# Mutating an antibody Fv against YddM

The target is the putative HTH-type transcriptional regulator YddM: MNMYNPAHPGEVLREWLPEGMRIEQAAKELHISRTTLSKVLNAKSGLTATMALRLSAWLGTSPDLWLGMQLQWELRQAKKKRLPTIKPLKRQAASIA

Starting Fv, with heavy (H:) and light (L:) chains each numbered sequentially: VH: QVQLQQSRAELARPGASVKMSCKASGYKPTRTLDQWVKQRPGQALEWIGYILPNFGYLKNNQKFKDKATLTADKSSSTAYMQLSSLTSDDSAVYYCAREYRPLEYWGQGTTLTVSS VL: DIVLTQSPAILSVTPGDSVSLSCRASQSIIDGAHWYQQRSHESPRLLITYNGQPESGIPSRFSGNGSGTDFTLNINSVETEDFGMYFCQQPPSSPWTFGGGTKLEIK

Predicted starting complex, target first:
């Protein structure tokens, strides 16, 4: 389904890792800590813009693939929560118009 | 070793819809990003969008939002694109492509001719 | 959208010549450009990613350079199989866009 149940980018990354590659090796090639990579792969943290750039260079993808997935996932999580009613900002009329 | 086989050429009337397919074979893909591109004769390539069939994520070029619908069938390793409300401007060759590190793979193209 | 303008539109050369194809972006492209070859009646073929090295299986006579808004595809000692269309593409932004192409043809 398109946007109703978007995947966390870590789920996609886990599928796209080379078969048999250890997390330690992937983290080394990405120049990040093993802990940082593991948290993303397990959907425990999101991607930074810097990490999206590194993944894009490593995997030959656009950074907006990774950040776009994360955006949709985060919006879905936020919409599951109860939100207060937010009234639209009132515009002040220009004094001369 | 990856091969993308696209469906046969289509002839359609204005206002109709067509659904074309792109089937992957010859590998066990670690990457399932299915891209679609349009090329009218003598013109540049236009990106239509992509779909991640295993993950329910897709992204369309806004230009094609109401023209093209991307779907996929995981069990057959086949991606689909449906074009609706056809006009003569839709006459083109349509390519599917899949990314597989380090190589990019393209299908042979499906020619769509829309004629009255 | 980033607009990619390729020049020249047509480049007529004799096999053995070395040529450069230009691609100019309307906005700076941080990661560089991809370059594709499309021979007559064939699917596009990726030559160079991120304005860098030739992809696996691509002859070393192809190379890319440039940064910012100006990118170049170089073909050293053109061979008869090289005639066809060449497109640049900017990969870092959506929608992904292609230049209008340069036709490399025999003189």
């Amino acid at each position: 389904m398109n946007m109703y149940n978007p995947a966390h980018p870590g789920e996609v990354l886990r599928e796209w890792l080379p078969e048999g590659m250890r997390i330690e090796q992937a983290a080394k090639e990405l120049h990040i800590s093993r802990t940082t990579l593991s948290k993303v792969l397990n959907a425990k943290s999101g991607l930074t813009a810097t990490m999206a750039l590194r993944l894009s260079a490593w995997l030959g993808t656009s950074p907006d693939l990774w950040l776009g997935m994360q955006l949709q996932w985060e919006l879905r999580q936020a919409k599951k929560k109860r939100l207060p009613t937010i009234k639209p900002l009132k515009r002040q009329a220009a004094s001369i118009a | 070793q990856v091969q993308l086989q696209q469906s046969r050429a289509e002839l359609a009337r204005p206002g109709a819809s067509v659904k074309m397919s792109c089937k992957a074979s010859g590998y066990k893909p670690t990457r399932t990003l299915d891209q679609w591109v349009k090329q009218r004769p003598g013109q540049a390539l236009e990106w239509i969008g992509y779909i991640l069939p295993n993950f329910g994520y897709l992204k369309n070029n806004q230009k094609f939002k109401d023209k093209a619908t991307l779907t996929a069938d995981k069990s057959s390793s086949t991606a689909y694109m449906q074009l609706s409300s056809l006009t003569s401007d839709d006459s083109a060759v349509y390519y599917c492509a899949r990314e597989y590190r380090p190589l990019e793979y393209w299908g042979q193209g499906t020619t769509l001719t829309v004629s009255s | 959208d980033i607009v990619l303008t390729q020049s020249p539109a047509i480049l007529s050369v004799t096999p053995g010549d070395s040529v450069s194809l230009s691609c100019r972006a309307s906005q700076s492209i941080i990661d560089g450009a991809h370059w594709y070859q499309q021979r007559s009646h064939e699917s596009p073929r990726l030559l160079i990613t991120y304005n860098g090295q030739p992809e696996s299986g691509i002859p070393s006579r192809f190379s890319g350079n440039g940064s910012g808004t100006d990118f170049t595809l170089n073909i050293n000692s053109v061979e008869t199989e090289d005639f066809g269309m060449y497109f640049c593409q900017q990969p870092p932004s959506s929608p992904w866009t292609f230049g209008g192409g340069t036709k490399l043809e025999i003189k």

All structures and binding changes here are computed predictions, not measurements.

## 1. H:N54V + L:D31H

With H:N54V + L:D31H, predicted affinity rises over the starting design. L:D31 only grazes target P63, whereas L:H31 packs against target S56 and A57 and hydrogen bonds to S56 and the L53 backbone. Heavy position 54 makes no steady contact either way. Elsewhere, H:K28 and H:T30 pick up target E15, while H:R101 leaves target L59. The histidine is the likelier contributor, though it is not tested alone. This becomes the working design.

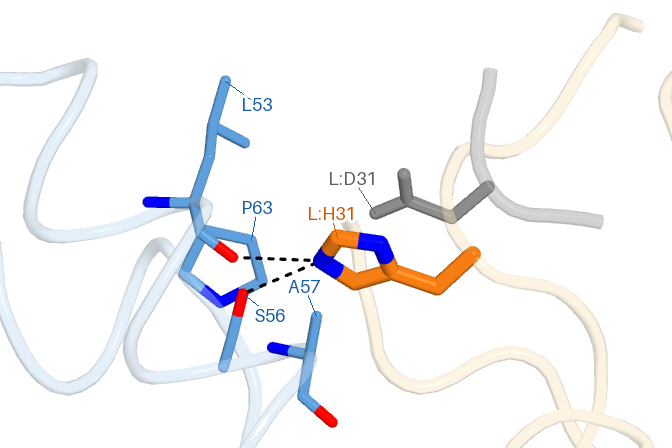
L:D31H beside target L53, S56, A57 and P63, with the old side chain gray, the new one orange and the target's residues blue. In every panel, a dashed line is a polar contact in that particular model; the text counts only contacts that most of the models share.

## 2. H:F55M + L:Y50F

Next is H:F55M + L:Y50F, and modelled affinity worsens sharply. H:F55 lies against target A7, E11, V12 and E15, sharing a backbone hydrogen bond with A7. L:Y50 touches target G60 and T61 and bonds to the T61 backbone, which a phenylalanine side chain cannot do. The variant has no reliable pose, so its new contacts are unknown. Neither mutation is kept.

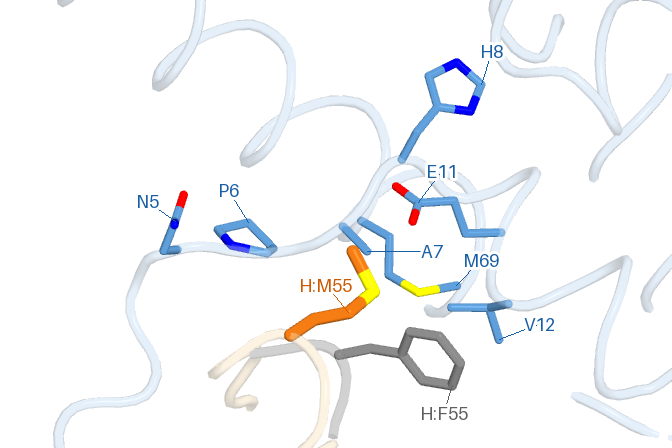
H:F55M laid onto the earlier pose, near target A7, E11, V12 and M69.

## 3. H:L58K + L:S94E

The H:L58K + L:S94E variant is expected to bind less tightly than the working design. H:K58 loses the leucine's contact with target M3. L:S94 has a backbone hydrogen bond to target D64; the glutamate bonds to target S62 but puts its negative charge beside D64, which probably causes repulsion. L:H31 also loses both hydrogen bonds. The working design stays.

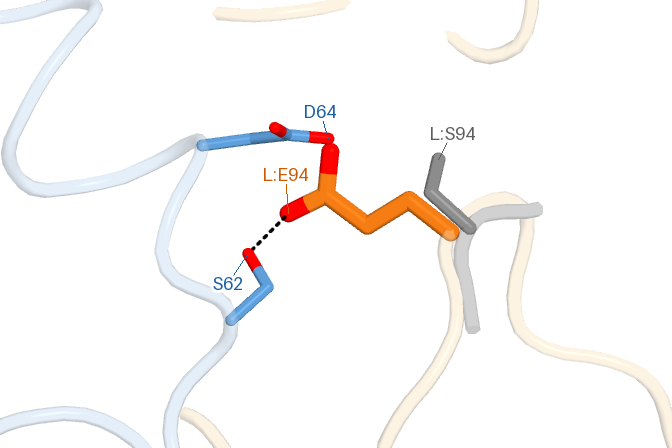
L:S94E near target S62 and D64, with the old binder laid onto the new pose.

## 4. H:R31H + L:W96G

The binder with H:R31H + L:W96G falls far short of the working design in predicted binding. H:R31 rests on target W16 and bonds to the E15 and L17 backbone, while L:W96 covers target S62. No dependable pose emerges. Histidine may lack the arginine's reach, and glycine removes a whole aromatic surface, so either could be responsible. Both are dropped.

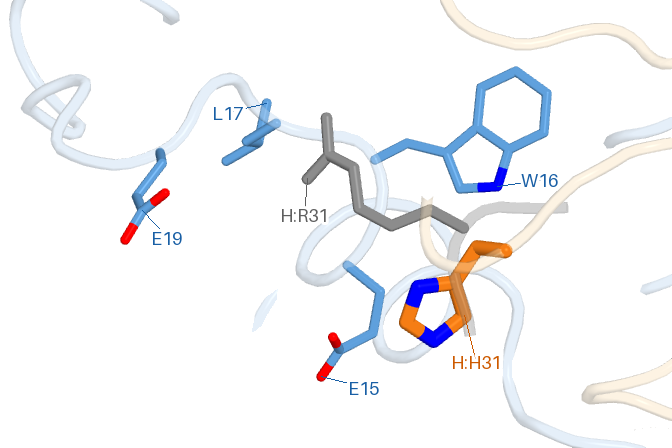
H:R31H with target E15, W16, L17 and E19.

## 5. H:G56N + H:P102T

The H:G56N + H:P102T variant is computed to bind more tightly than the working design. H:G56 merely skims the target's N-terminal loop, whereas the asparagine packs against M3 and N5 there and bonds to the N5 backbone. An amide is a natural partner for exposed backbone. Heavy position 102 has no steady contact before or after, but removing proline could reshape CDR-H3. Target E15 also changes partners, losing H:K28 and H:T30 and gaining a salt bridge with H:R31 and a hydrogen bond with H:Y100. Both mutations are carried forward.

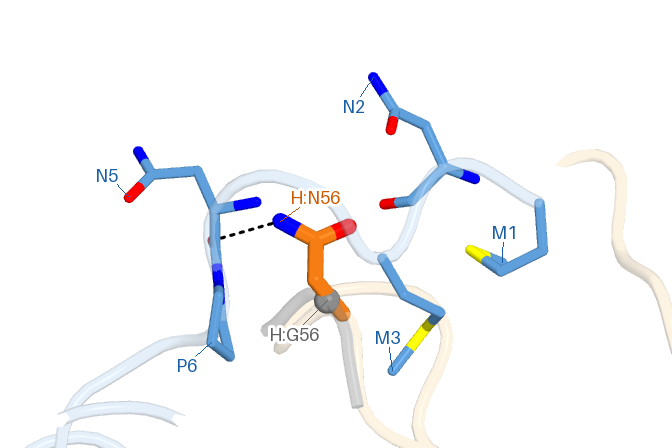
H:G56N alongside target M3, N5 and P6.

## 6. H:F55L + H:Y100D

With H:F55L + H:Y100D in place, predicted binding is much worse. Two rings go: H:F55 from the patch around target A7 and V12, and H:Y100 from target E15 and W16, where it hydrogen bonds to E15. An aspartate might repel that glutamate, but there is no trustworthy pose to check. The pair is discarded.

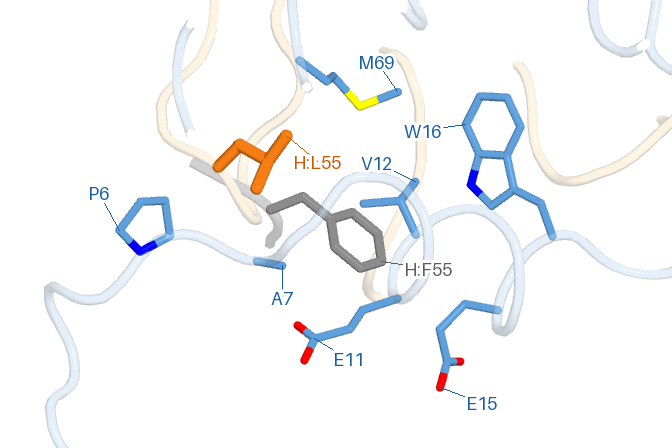
H:F55L among target A7, E11, V12, E15 and W16.

## 7. H:F55L + L:S93L

Following H:F55L + L:S93L, computed affinity drops far below the working design's. H:F55 has broad contact around target V12, whereas L:S93 only brushes target S62. Losing the ring may hurt, but so may crowding from L:L93, and the variant cannot be placed with confidence. The working design is unchanged.

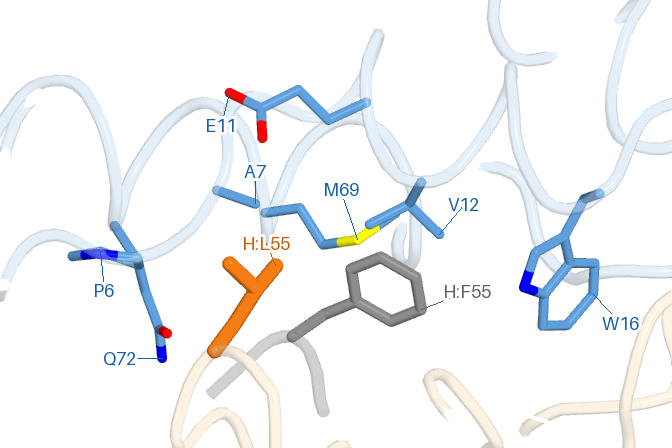
H:F55L with target A7, V12, M69 and Q72.

## 8. H:Y50S + H:L58P

For H:Y50S + H:L58P, predicted affinity worsens greatly. H:Y50 sits against target L65 and H:L58 against target M3. Serine offers much less packing surface, and proline could distort the CDR-H2 backbone, although with no reliable pose these are only inferences. Neither is retained.

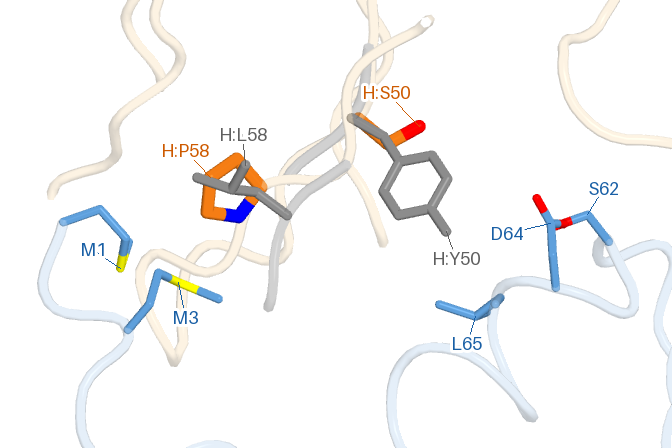
H:Y50S + H:L58P laid onto the earlier pose, near target M3, D64 and L65.

## 9. H:T32L + H:Y100F

The H:T32L + H:Y100F variant is expected to hold the target less tightly than the working design. H:F100 still packs against target W16 but no longer engages E15, plausibly because the hydroxyl is gone. H:R101 also loses its bond to the target E15 backbone and its packing against E19. H:T32 grazes target W16, and its replacement makes no steady contact. Despite new packing on target M1 and L53, the variant is set aside.

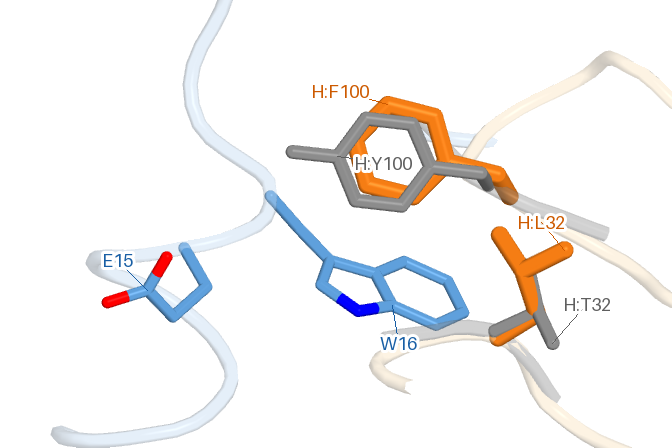
H:T32L + H:Y100F beside target E15 and W16.

## 10. H:I51R + H:Y100L

The binder with H:I51R + H:Y100L is predicted to underperform the working design. H:R51 gives up the isoleucine's hydrophobic contact with target M1. H:L100 keeps target W16 but loses E15, as phenylalanine does, again suggesting that packing alone does not replace the tyrosine. H:T30 gains contacts with target E15 and W16, but the H:R31 salt bridge to E15 goes. Both mutations are dropped.

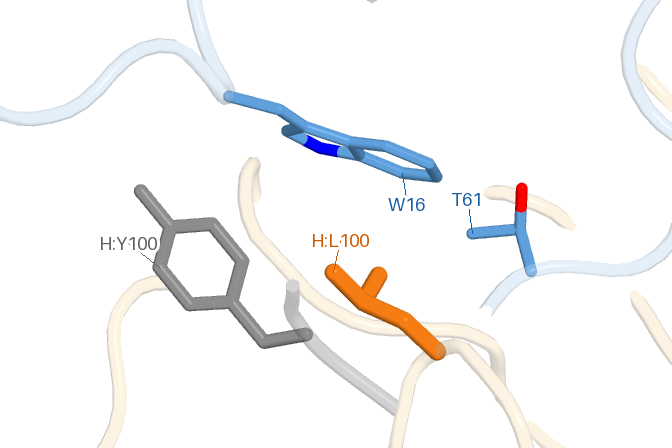
H:Y100L near target W16 and T61, with the old binder laid onto the new pose.

## 11. H:F55L + H:Y100L

The H:F55L + H:Y100L variant is modelled as binding far less tightly than the working design. Both original rings touch target E15, with H:F55 also covering V12 and H:Y100 covering W16. Two leucines may leave this helix poorly covered, though no convincing pose shows where they sit. The working design stands.

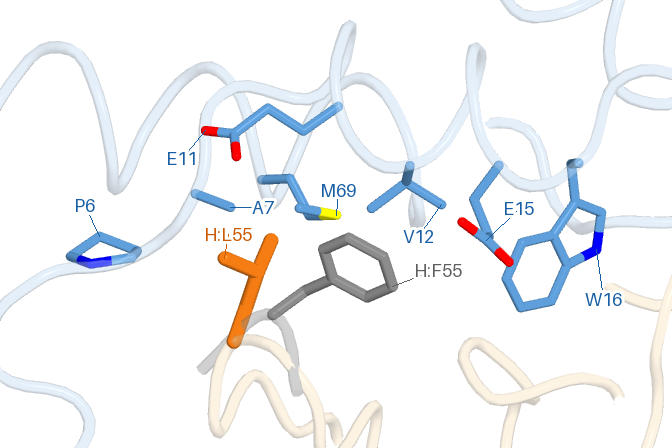
H:F55L laid onto the earlier pose, by target A7, V12, E15 and W16.

## 12. H:F55V + H:N56H

With H:F55V + H:N56H in place, expected binding is much weaker. The valine touches target A7 and M69 but loses E11, V12, E15 and the backbone bond to A7. H:H56 keeps none of the asparagine's hold on target M3 and N5. H:I51 and H:L58 also leave the target's N-terminal methionines, suggesting that CDR-H2 loosens as a whole. Neither mutation is kept.

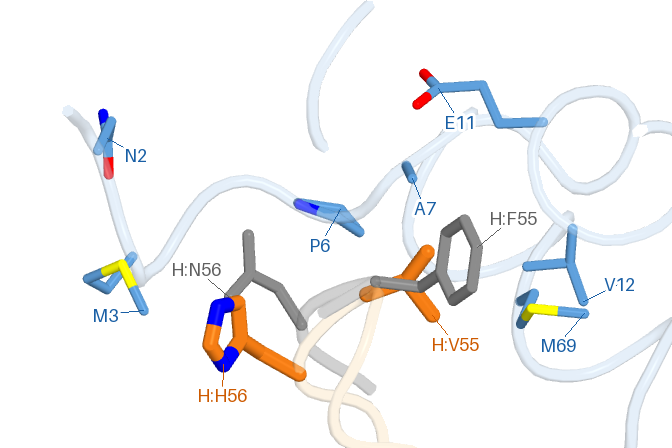
H:F55V + H:N56H with target M3, A7, V12 and M69.

## 13. H:E99Q + L:G32F

After H:E99Q + L:G32F, predicted affinity increases relative to the working design. H:E99 hardly reaches target W16, while the glutamine packs against it and hydrogen bonds to the target L59 backbone. An amide can donate to a backbone carbonyl, which a carboxylate cannot, and is easier to bury beside hydrophobic residues. Light position 32 has no steady contact either way, though an indirect effect is possible. H:L52, H:T102 and L:I30 gain packing on target L65, L59 and L53 respectively, while H:N56 loses its packing on M3. This becomes the working design.

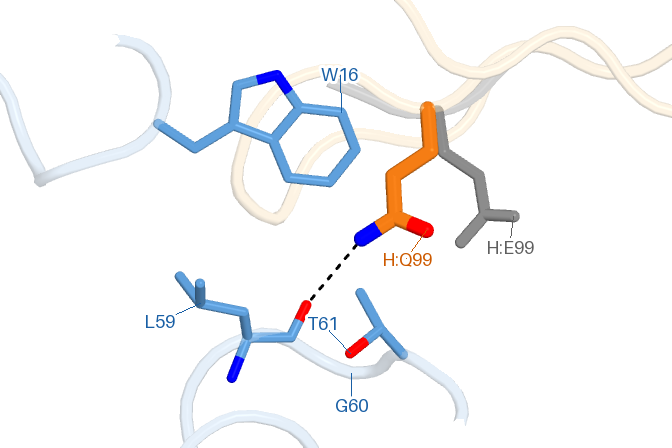
H:E99Q next to target W16, L59, G60 and T61.

## 14. H:P53M + H:F55T

With H:P53M + H:F55T, modelled affinity is roughly maintained. H:T55 only skims target M3, A7 and V12, and H:M53 loses the proline's faint contact with target M1. H:R31 may compensate, gaining a salt bridge to target E11, packing on V12 and a backbone bond to E15. The ring is therefore replaceable in at least this setting, but the working design stays.

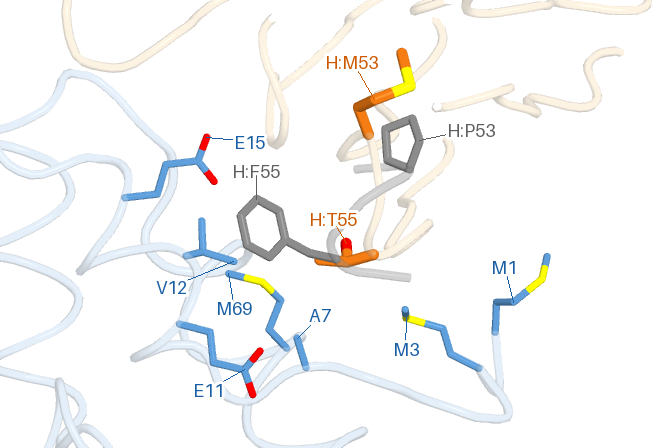
H:P53M + H:F55T near target M1, M3, A7 and V12.

## 15. H:N56G + H:R101P

The H:N56G + H:R101P variant is expected to bind less tightly than the working design. H:N56 by now only brushes the target's N-terminal loop, as does glycine. H:R101 bonds to the target E15 and L17 backbone and forms a salt bridge with E19; proline packs against target W16 and L59 but supplies none of those polar interactions. That loss is the likelier cause, though it is not isolated. Both mutations are dropped.

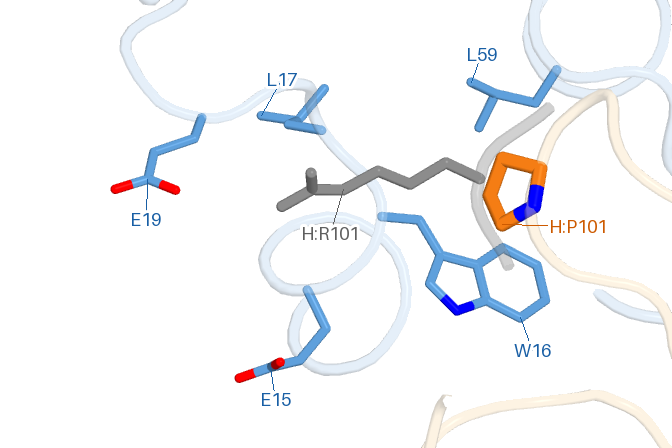
H:R101P with target E15, W16, L17, E19 and L59.

## What the predictions favor against YddM

The best design carries H:N54V + H:G56N + H:E99Q + H:P102T + L:D31H + L:G32F. It is predicted to bind far better than the start, with moderate confidence in its interface.

Final sequence: VH: QVQLQQSRAELARPGASVKMSCKASGYKPTRTLDQWVKQRPGQALEWIGYILPVFNYLKNNQKFKDKATLTADKSSSTAYMQLSSLTSDDSAVYYCARQYRTLEYWGQGTTLTVSS VL: DIVLTQSPAILSVTPGDSVSLSCRASQSIIHFAHWYQQRSHESPRLLITYNGQPESGIPSRFSGNGSGTDFTLNINSVETEDFGMYFCQQPPSSPWTFGGGTKLEIK

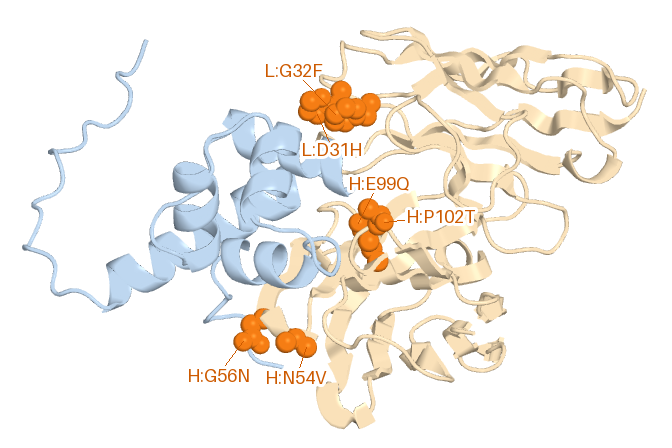
The final complex, with the target pale blue, the binder pale orange and side chains that differ from the start as orange spheres.

Around target E15, W16 and E19, the predictions favor side chains that both pack and donate hydrogen bonds: H:R31, H:Y100, H:R101 and a neutral amide at H:Q99. Hydrophobic CDR-H2 residues cover the neighboring surface, with H:I51 and H:L58 at the target's N-terminal methionines and H:Y50, H:L52, H:F55 and H:Y57 across target V12, L65 and M69. L:H31, L:Y50, L:S94 and L:W96 supply hydrogen bonds between target L53 and D64.

Since mutations come in pairs, individual preferences are inferred. The predictions argue against an acid beside target D64, removing the donors at H:Y100 or H:R101, and shrinking interface aromatics. H:F55 is best kept, although threonine holds level alongside H:P53M.